A phenylalanine on a surface loop marked the binding site on the target, a Clp R domain-containing protein from Mycobacteriaceae. The binder was a 116-residue nanobody, numbered here sequentially rather than by an antibody scheme. All structures and binding outcomes were computed, not measured.

Target sequence: MMVAGAPLPRGDMSTAQLARALGTLDESAKAAVTAAHYEAYRYGSGFLGSVHLLLGLLADTGEPMTSSLTRNGAAPEIIRSHFEQVYGAQSHDPPHVMHLPYNLHAKAILINAANCSCGCGTSHTGTDDLWRALADAVGSVATRVLAELGQLGHVHRGLPERAKGCRPSQR

Starting nanobody: EVQLVESGGGLVQAGGSLGLSCSASGLISEFTMLGWYRQAPGKQREFVARITTAAFTNYADTVKGRFTISRDNAKNTVYLQMNSLKPEDTAVYYCSSQDEDYERYWGQGTLVTVSS

That phenylalanine, target F47, initially touched the binder's F31 in CDR1 and E100 in CDR3. Also in CDR3, Y102 lay against target F83, Y87 and V141, and E103 formed a salt bridge with target R144. CDR2 faced target Y43, G46 and H92. Each candidate was compared with the parent sequence, the best design up to that point.

## T52N and Y59S

These CDR2 replacements were predicted to improve binding and were kept. N52 rested on target G46 as the threonine had, and S59, like the tyrosine, only grazed target H92, so these contacts did not explain the gain.

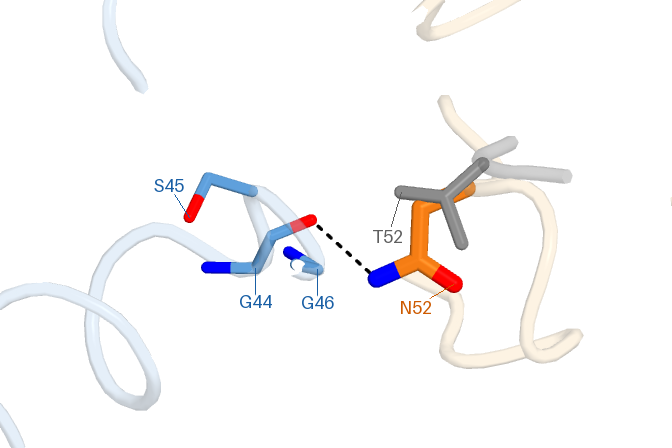
T52N near target G44, S45 and G46, with old side chains gray, new ones orange and target residues blue. Dashes in these pictures mark polar contacts in a single prediction; the text goes by what most predictions agree on, which may be fewer bonds.

## D101Q, Y102R and R104W

This CDR3 candidate was computed to be strongly unfavorable, and no reliable pose emerged. In the parent sequence, Y102 had hydrogen-bonded to target H52 and lain against F83 and Y87, while D101 bonded through its backbone to target R144 and R104 to the backbone of target G88. A charged arginine plausibly suited the aromatic surface poorly, although any of the replacements could have contributed.

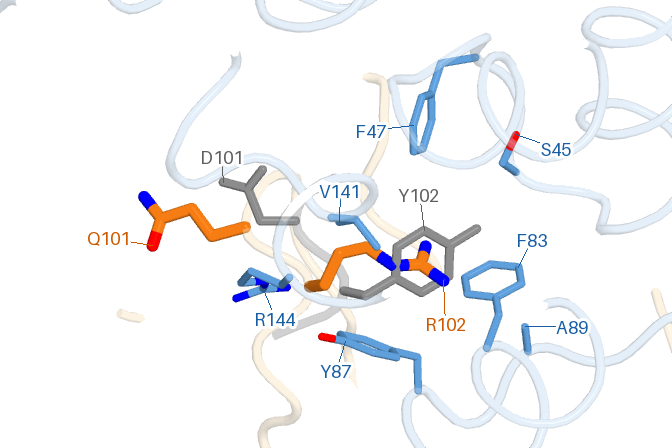
Y102R and D101Q laid onto the parent pose, near target F83, Y87 and R144.

## F31I, S59T and Y102M

With F31I, S59T and Y102M, the modelled interface deteriorated severely. Again the binder could not be placed with confidence. F31 had covered target F47, P101 and N103, so the candidate gave up flat rings on separate patches of the site, a likelier cause than the change at peripheral S59.

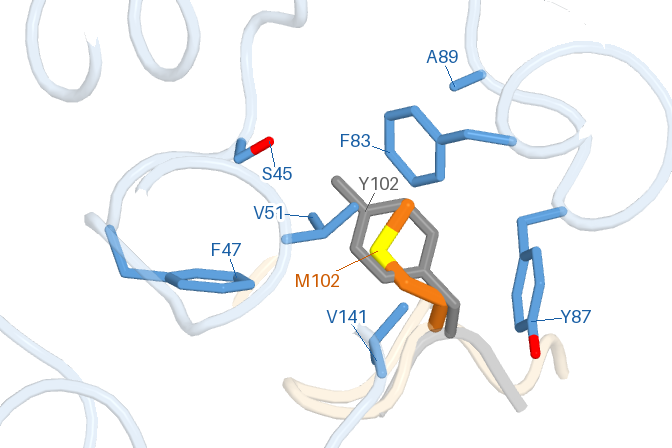
Y102M near target V51, F83, Y87 and V141.

## A54L and Y102W

A54L with Y102W was predicted to improve binding greatly, and both were carried forward. L54 in CDR2 reached target G46, where alanine had made no lasting contact. W102 lacked the tyrosine's bond to target H52 but kept F83 and Y87 and added Y43, V51, A89 and V141. The larger indole probably filled this hydrophobic pocket more completely, though its contribution was not separated from the leucine's.

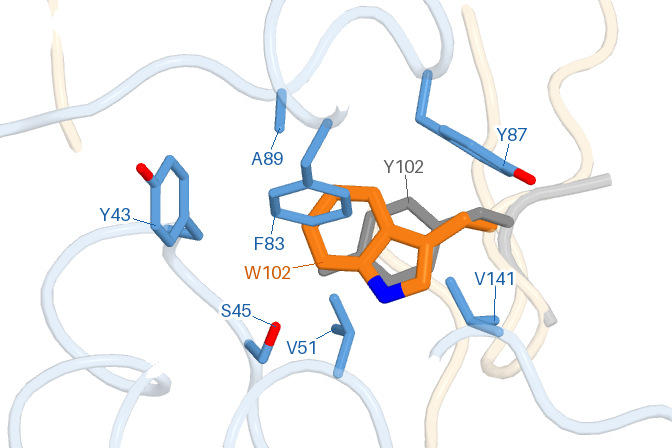
Y102W among target Y43, V51, F83, Y87, A89 and V141.

## M33I, S59Y and W102Y

Combining M33I with the reversions S59Y and W102Y was computed to be highly unfavorable. Y102 hydrogen-bonded to target S45 and H52, but of the pocket's nonpolar contacts it kept only F83 and Y87. I33 in CDR1 merely brushed target G44 and S45, and Y59 made no stable contact. Polar bonds apparently did not compensate for the lost packing.

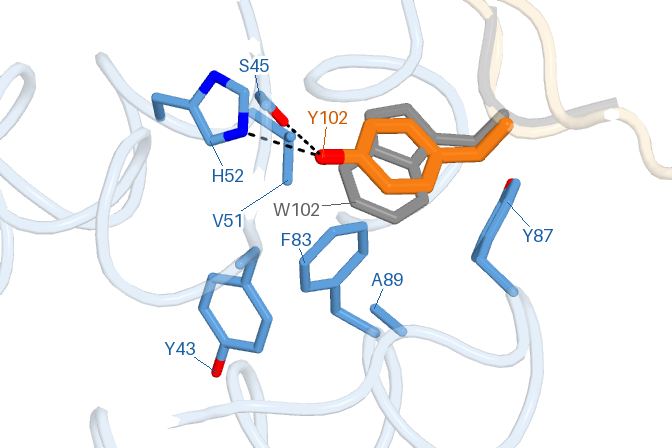
W102Y near target S45, H52, F83 and Y87.

## F31V and E100F

F31V and E100F were predicted to impair binding severely, leaving no dependable pose. Both original residues had touched target F47, and E100 had hydrogen-bonded to target N103. Valine offered less surface than the ring it replaced, and phenylalanine's side chain could not form that bond. Either loss might have been responsible.

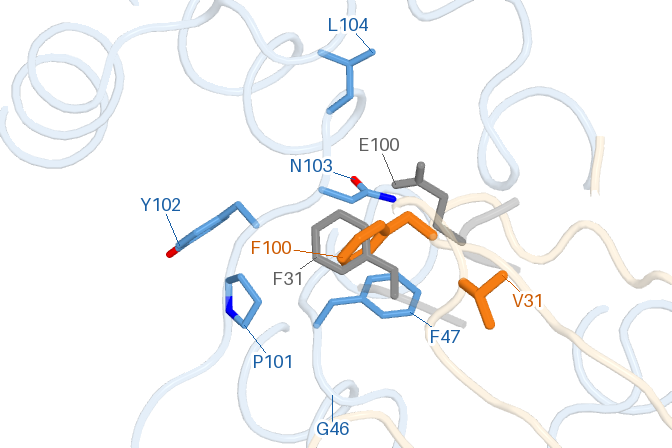
E100F and F31V near target F47, P101 and N103.

## F56P and S59G

The modelled interface deteriorated with these CDR2 replacements. P56 kept the phenylalanine's contact with target Y41 and added P95, while G59 remained marginal. Elsewhere, binder R50 lost its hold on target R42 and Y43. Proline and glycine both alter backbone preferences and may have shifted the loop.

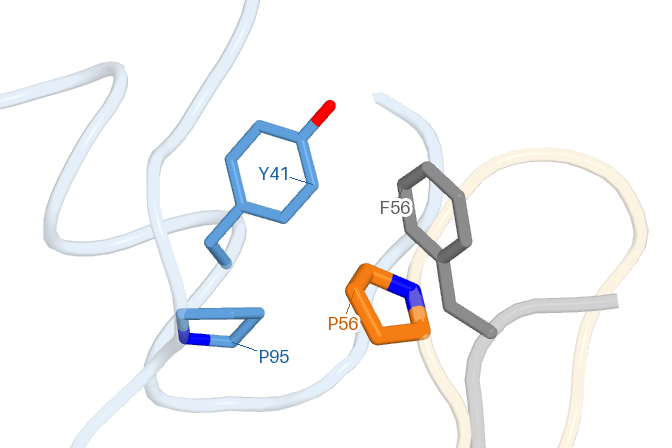
F56P beside target Y41 and P95.

## T53N, E100D and D101N

These replacements were computed to be favorable and entered the parent sequence. N53 in CDR2 packed against target G46 and hydrogen-bonded to its backbone, where threonine had no steady partner. Glycine leaves its backbone accessible, which may suit a small amide. The shorter D100 preserved the contacts with target F47 and N103, and N101 the backbone bond to target R144.

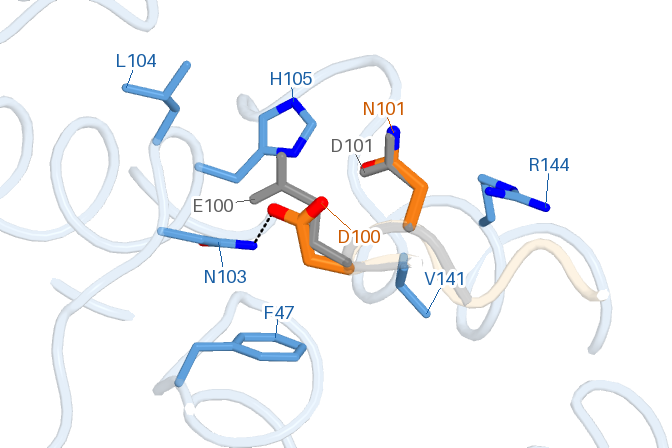
E100D and D101N near target F47, N103 and R144.

## F31I and Q98E

A large impairment of binding was predicted for F31I with Q98E. I31 lost the phenylalanine's contacts with target F47, P101 and N103, and binder T32 moving against F47 evidently did not make up for them. In CDR3, E98 lost the hydrogen bond to the backbone of target Y87, perhaps because a carboxylate, unlike an amide, has no hydrogen to donate.

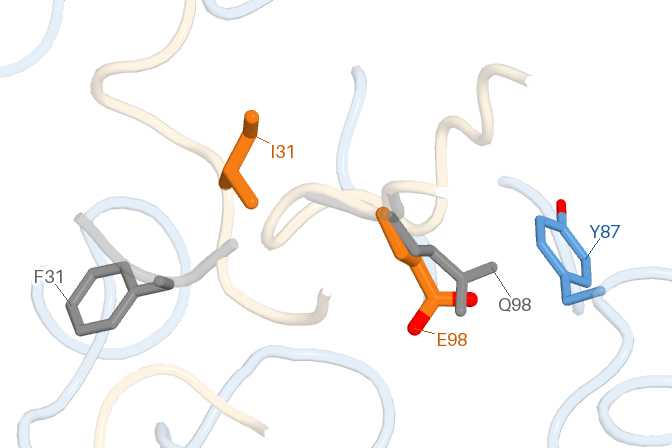
F31I and Q98E near target Y87, with the parent binder laid onto the new pose.

## D100N, W102M and E103M

Under this set of CDR3 replacements the modelled interface deteriorated sharply. N100 no longer bonded to target N103. M102 retained target F83, Y87 and V141 but missed V51 and A89, and M103 could not form the salt bridge with target R144. Both acidic groups and part of the pocket filling were lost together, so their costs could not be separated.

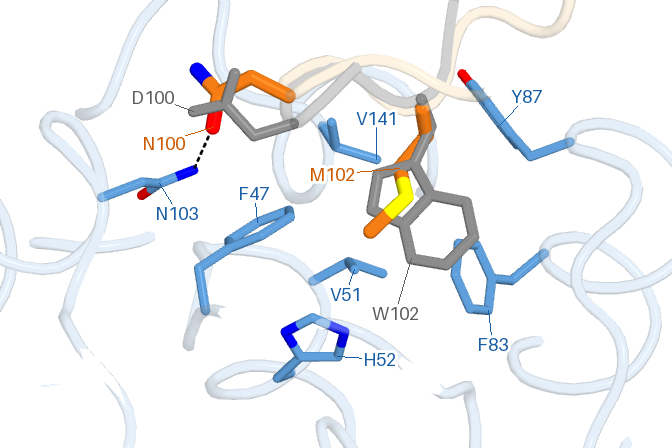
W102M and D100N near target F47, F83, Y87, N103 and V141.

## L54K, F56I and N58S

This CDR2 candidate was predicted to impair binding. K54 left target G46 for M98 and P101, nonpolar neighbors that offered its charge no partner. I56 and S58 kept their predecessors' contacts with target M98 and H92, respectively, though with smaller side chains, and binder R50 stopped packing against H92.

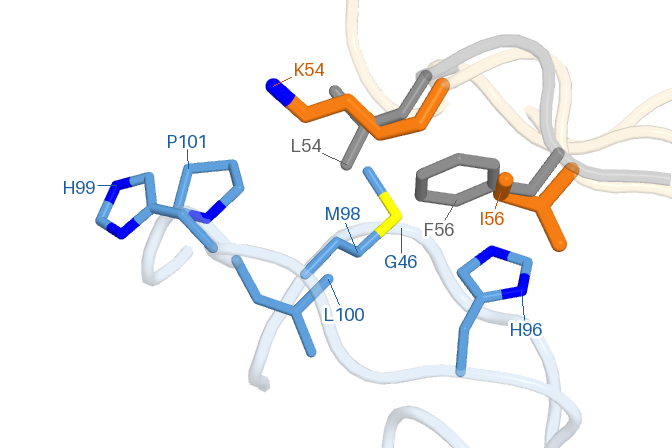
L54K and F56I near target G46, M98 and P101.

## D100Q and N101I

D100Q with N101I was computed to be unfavorable. Q100 still touched target F47 and bonded to N103, and I101 kept the backbone bond to target R144. Only binder R50's packing against target H92 disappeared. The contacts explained little, although removing a negative charge near R144 may have mattered.

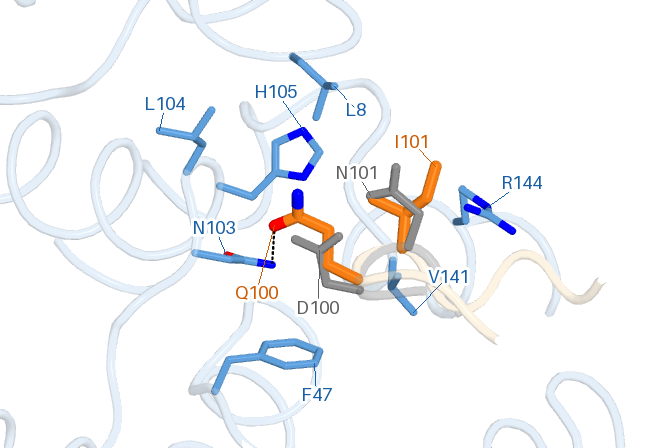
D100Q and N101I near target F47, N103 and R144.

## N58Q, D100Y and W102N

The modelled interface deteriorated with N58Q, D100Y and W102N, and the binder adopted a different pose. N102 left the hydrophobic pocket for target P101, Y100 moved to target L18 and Y102, and Q58 exchanged target H92 for M98. A small polar residue was probably unable to anchor CDR3 as tryptophan had.

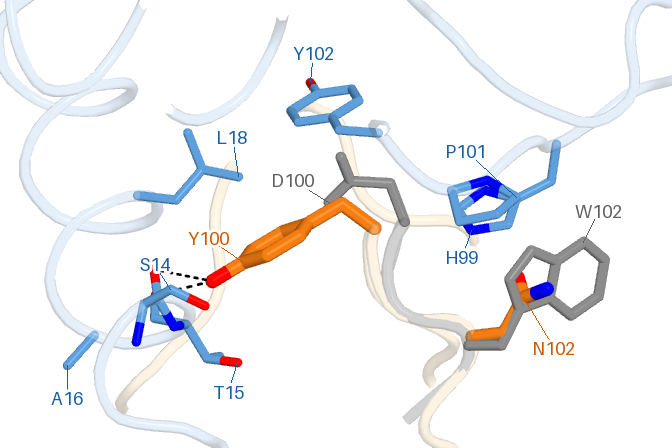
D100Y and W102N near target L18, P101 and Y102, with the parent binder laid onto the new pose.

## L54F, D100I and R104N

These replacements were predicted to impair binding greatly, and no credible pose was obtained. Isoleucine removed the carboxylate that had bonded to target N103, asparagine may have been too short to reach the backbone of target G88, and phenylalanine put more bulk beside target G46. No single cause could be assigned.

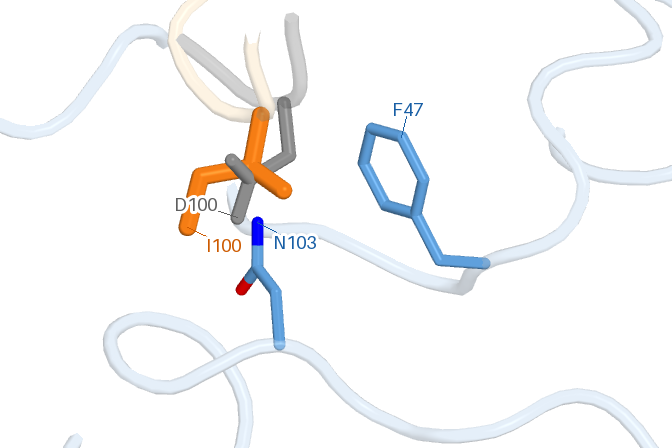
D100I near target F47 and N103.

## M33L, R50T and Q98H

With M33L, R50T and Q98H, the modelled interface improved, and all were retained. H98 preserved the bond to the backbone of target Y87. L33 only skimmed target Y43 and G44, and T50 in CDR2 gave up arginine's bonds to target Y43, Q90 and H92. However, binder N52 now packed against target S45 and G46 and bonded to the backbone of S45. Removing the long arginine may have let CDR2 settle onto this loop.

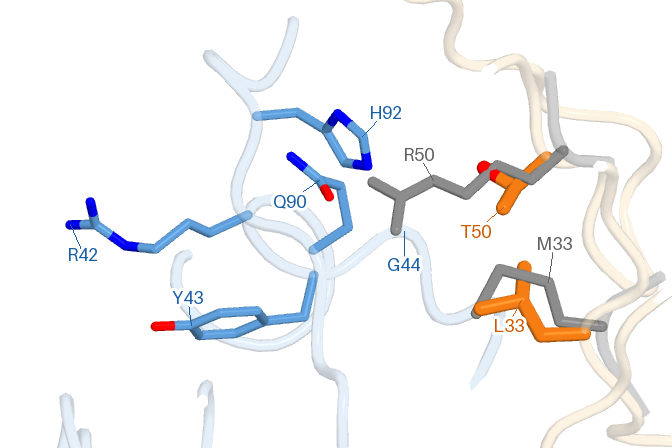
R50T and M33L near target Y43, G44, Q90 and H92.

## What the predictions favored

That last candidate was the best overall, with a confidently modelled interface and far better predicted binding than the start.

Final nanobody: EVQLVESGGGLVQAGGSLGLSCSASGLISEFTLLGWYRQAPGKQREFVATINNLAFTNSADTVKGRFTISRDNAKNTVYLQMNSLKPEDTAVYYCSSHDDNWERYWGQGTLVTVSS

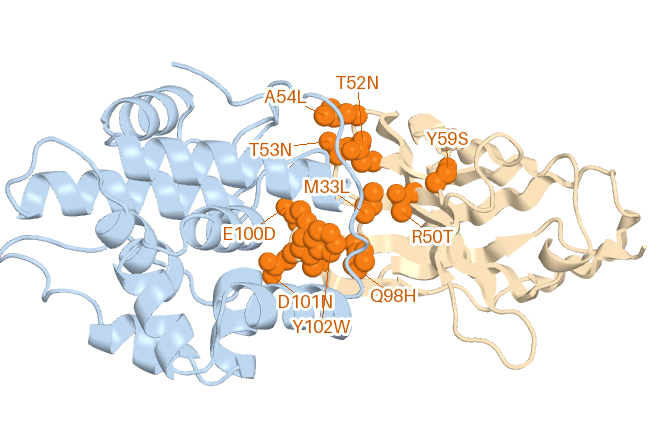
The final complex, with the target pale blue, the binder pale orange and side chains differing from the start as orange spheres.

Because replacements always came in groups, the preferences at individual positions remained inferences. The predictions favored tryptophan at binder position 102, filling the pocket of target Y43, V51, F83, Y87, A89 and V141, and phenylalanine at 31, covering target F47, P101 and N103. Around these they favored an acid at 100 facing target N103, glutamate at 103 paired with target R144, and hydrogen-bond donors at 98 and 104 for the backbones of target Y87 and G88. The target's G44–G46 loop was best matched by asparagines at 52 and 53 and leucine at 54, while arginine at 50 appeared dispensable.

The changes to avoid, on these predictions, were smaller or charged residues at 102, branched aliphatic residues at 31, and loss of the acid at 100.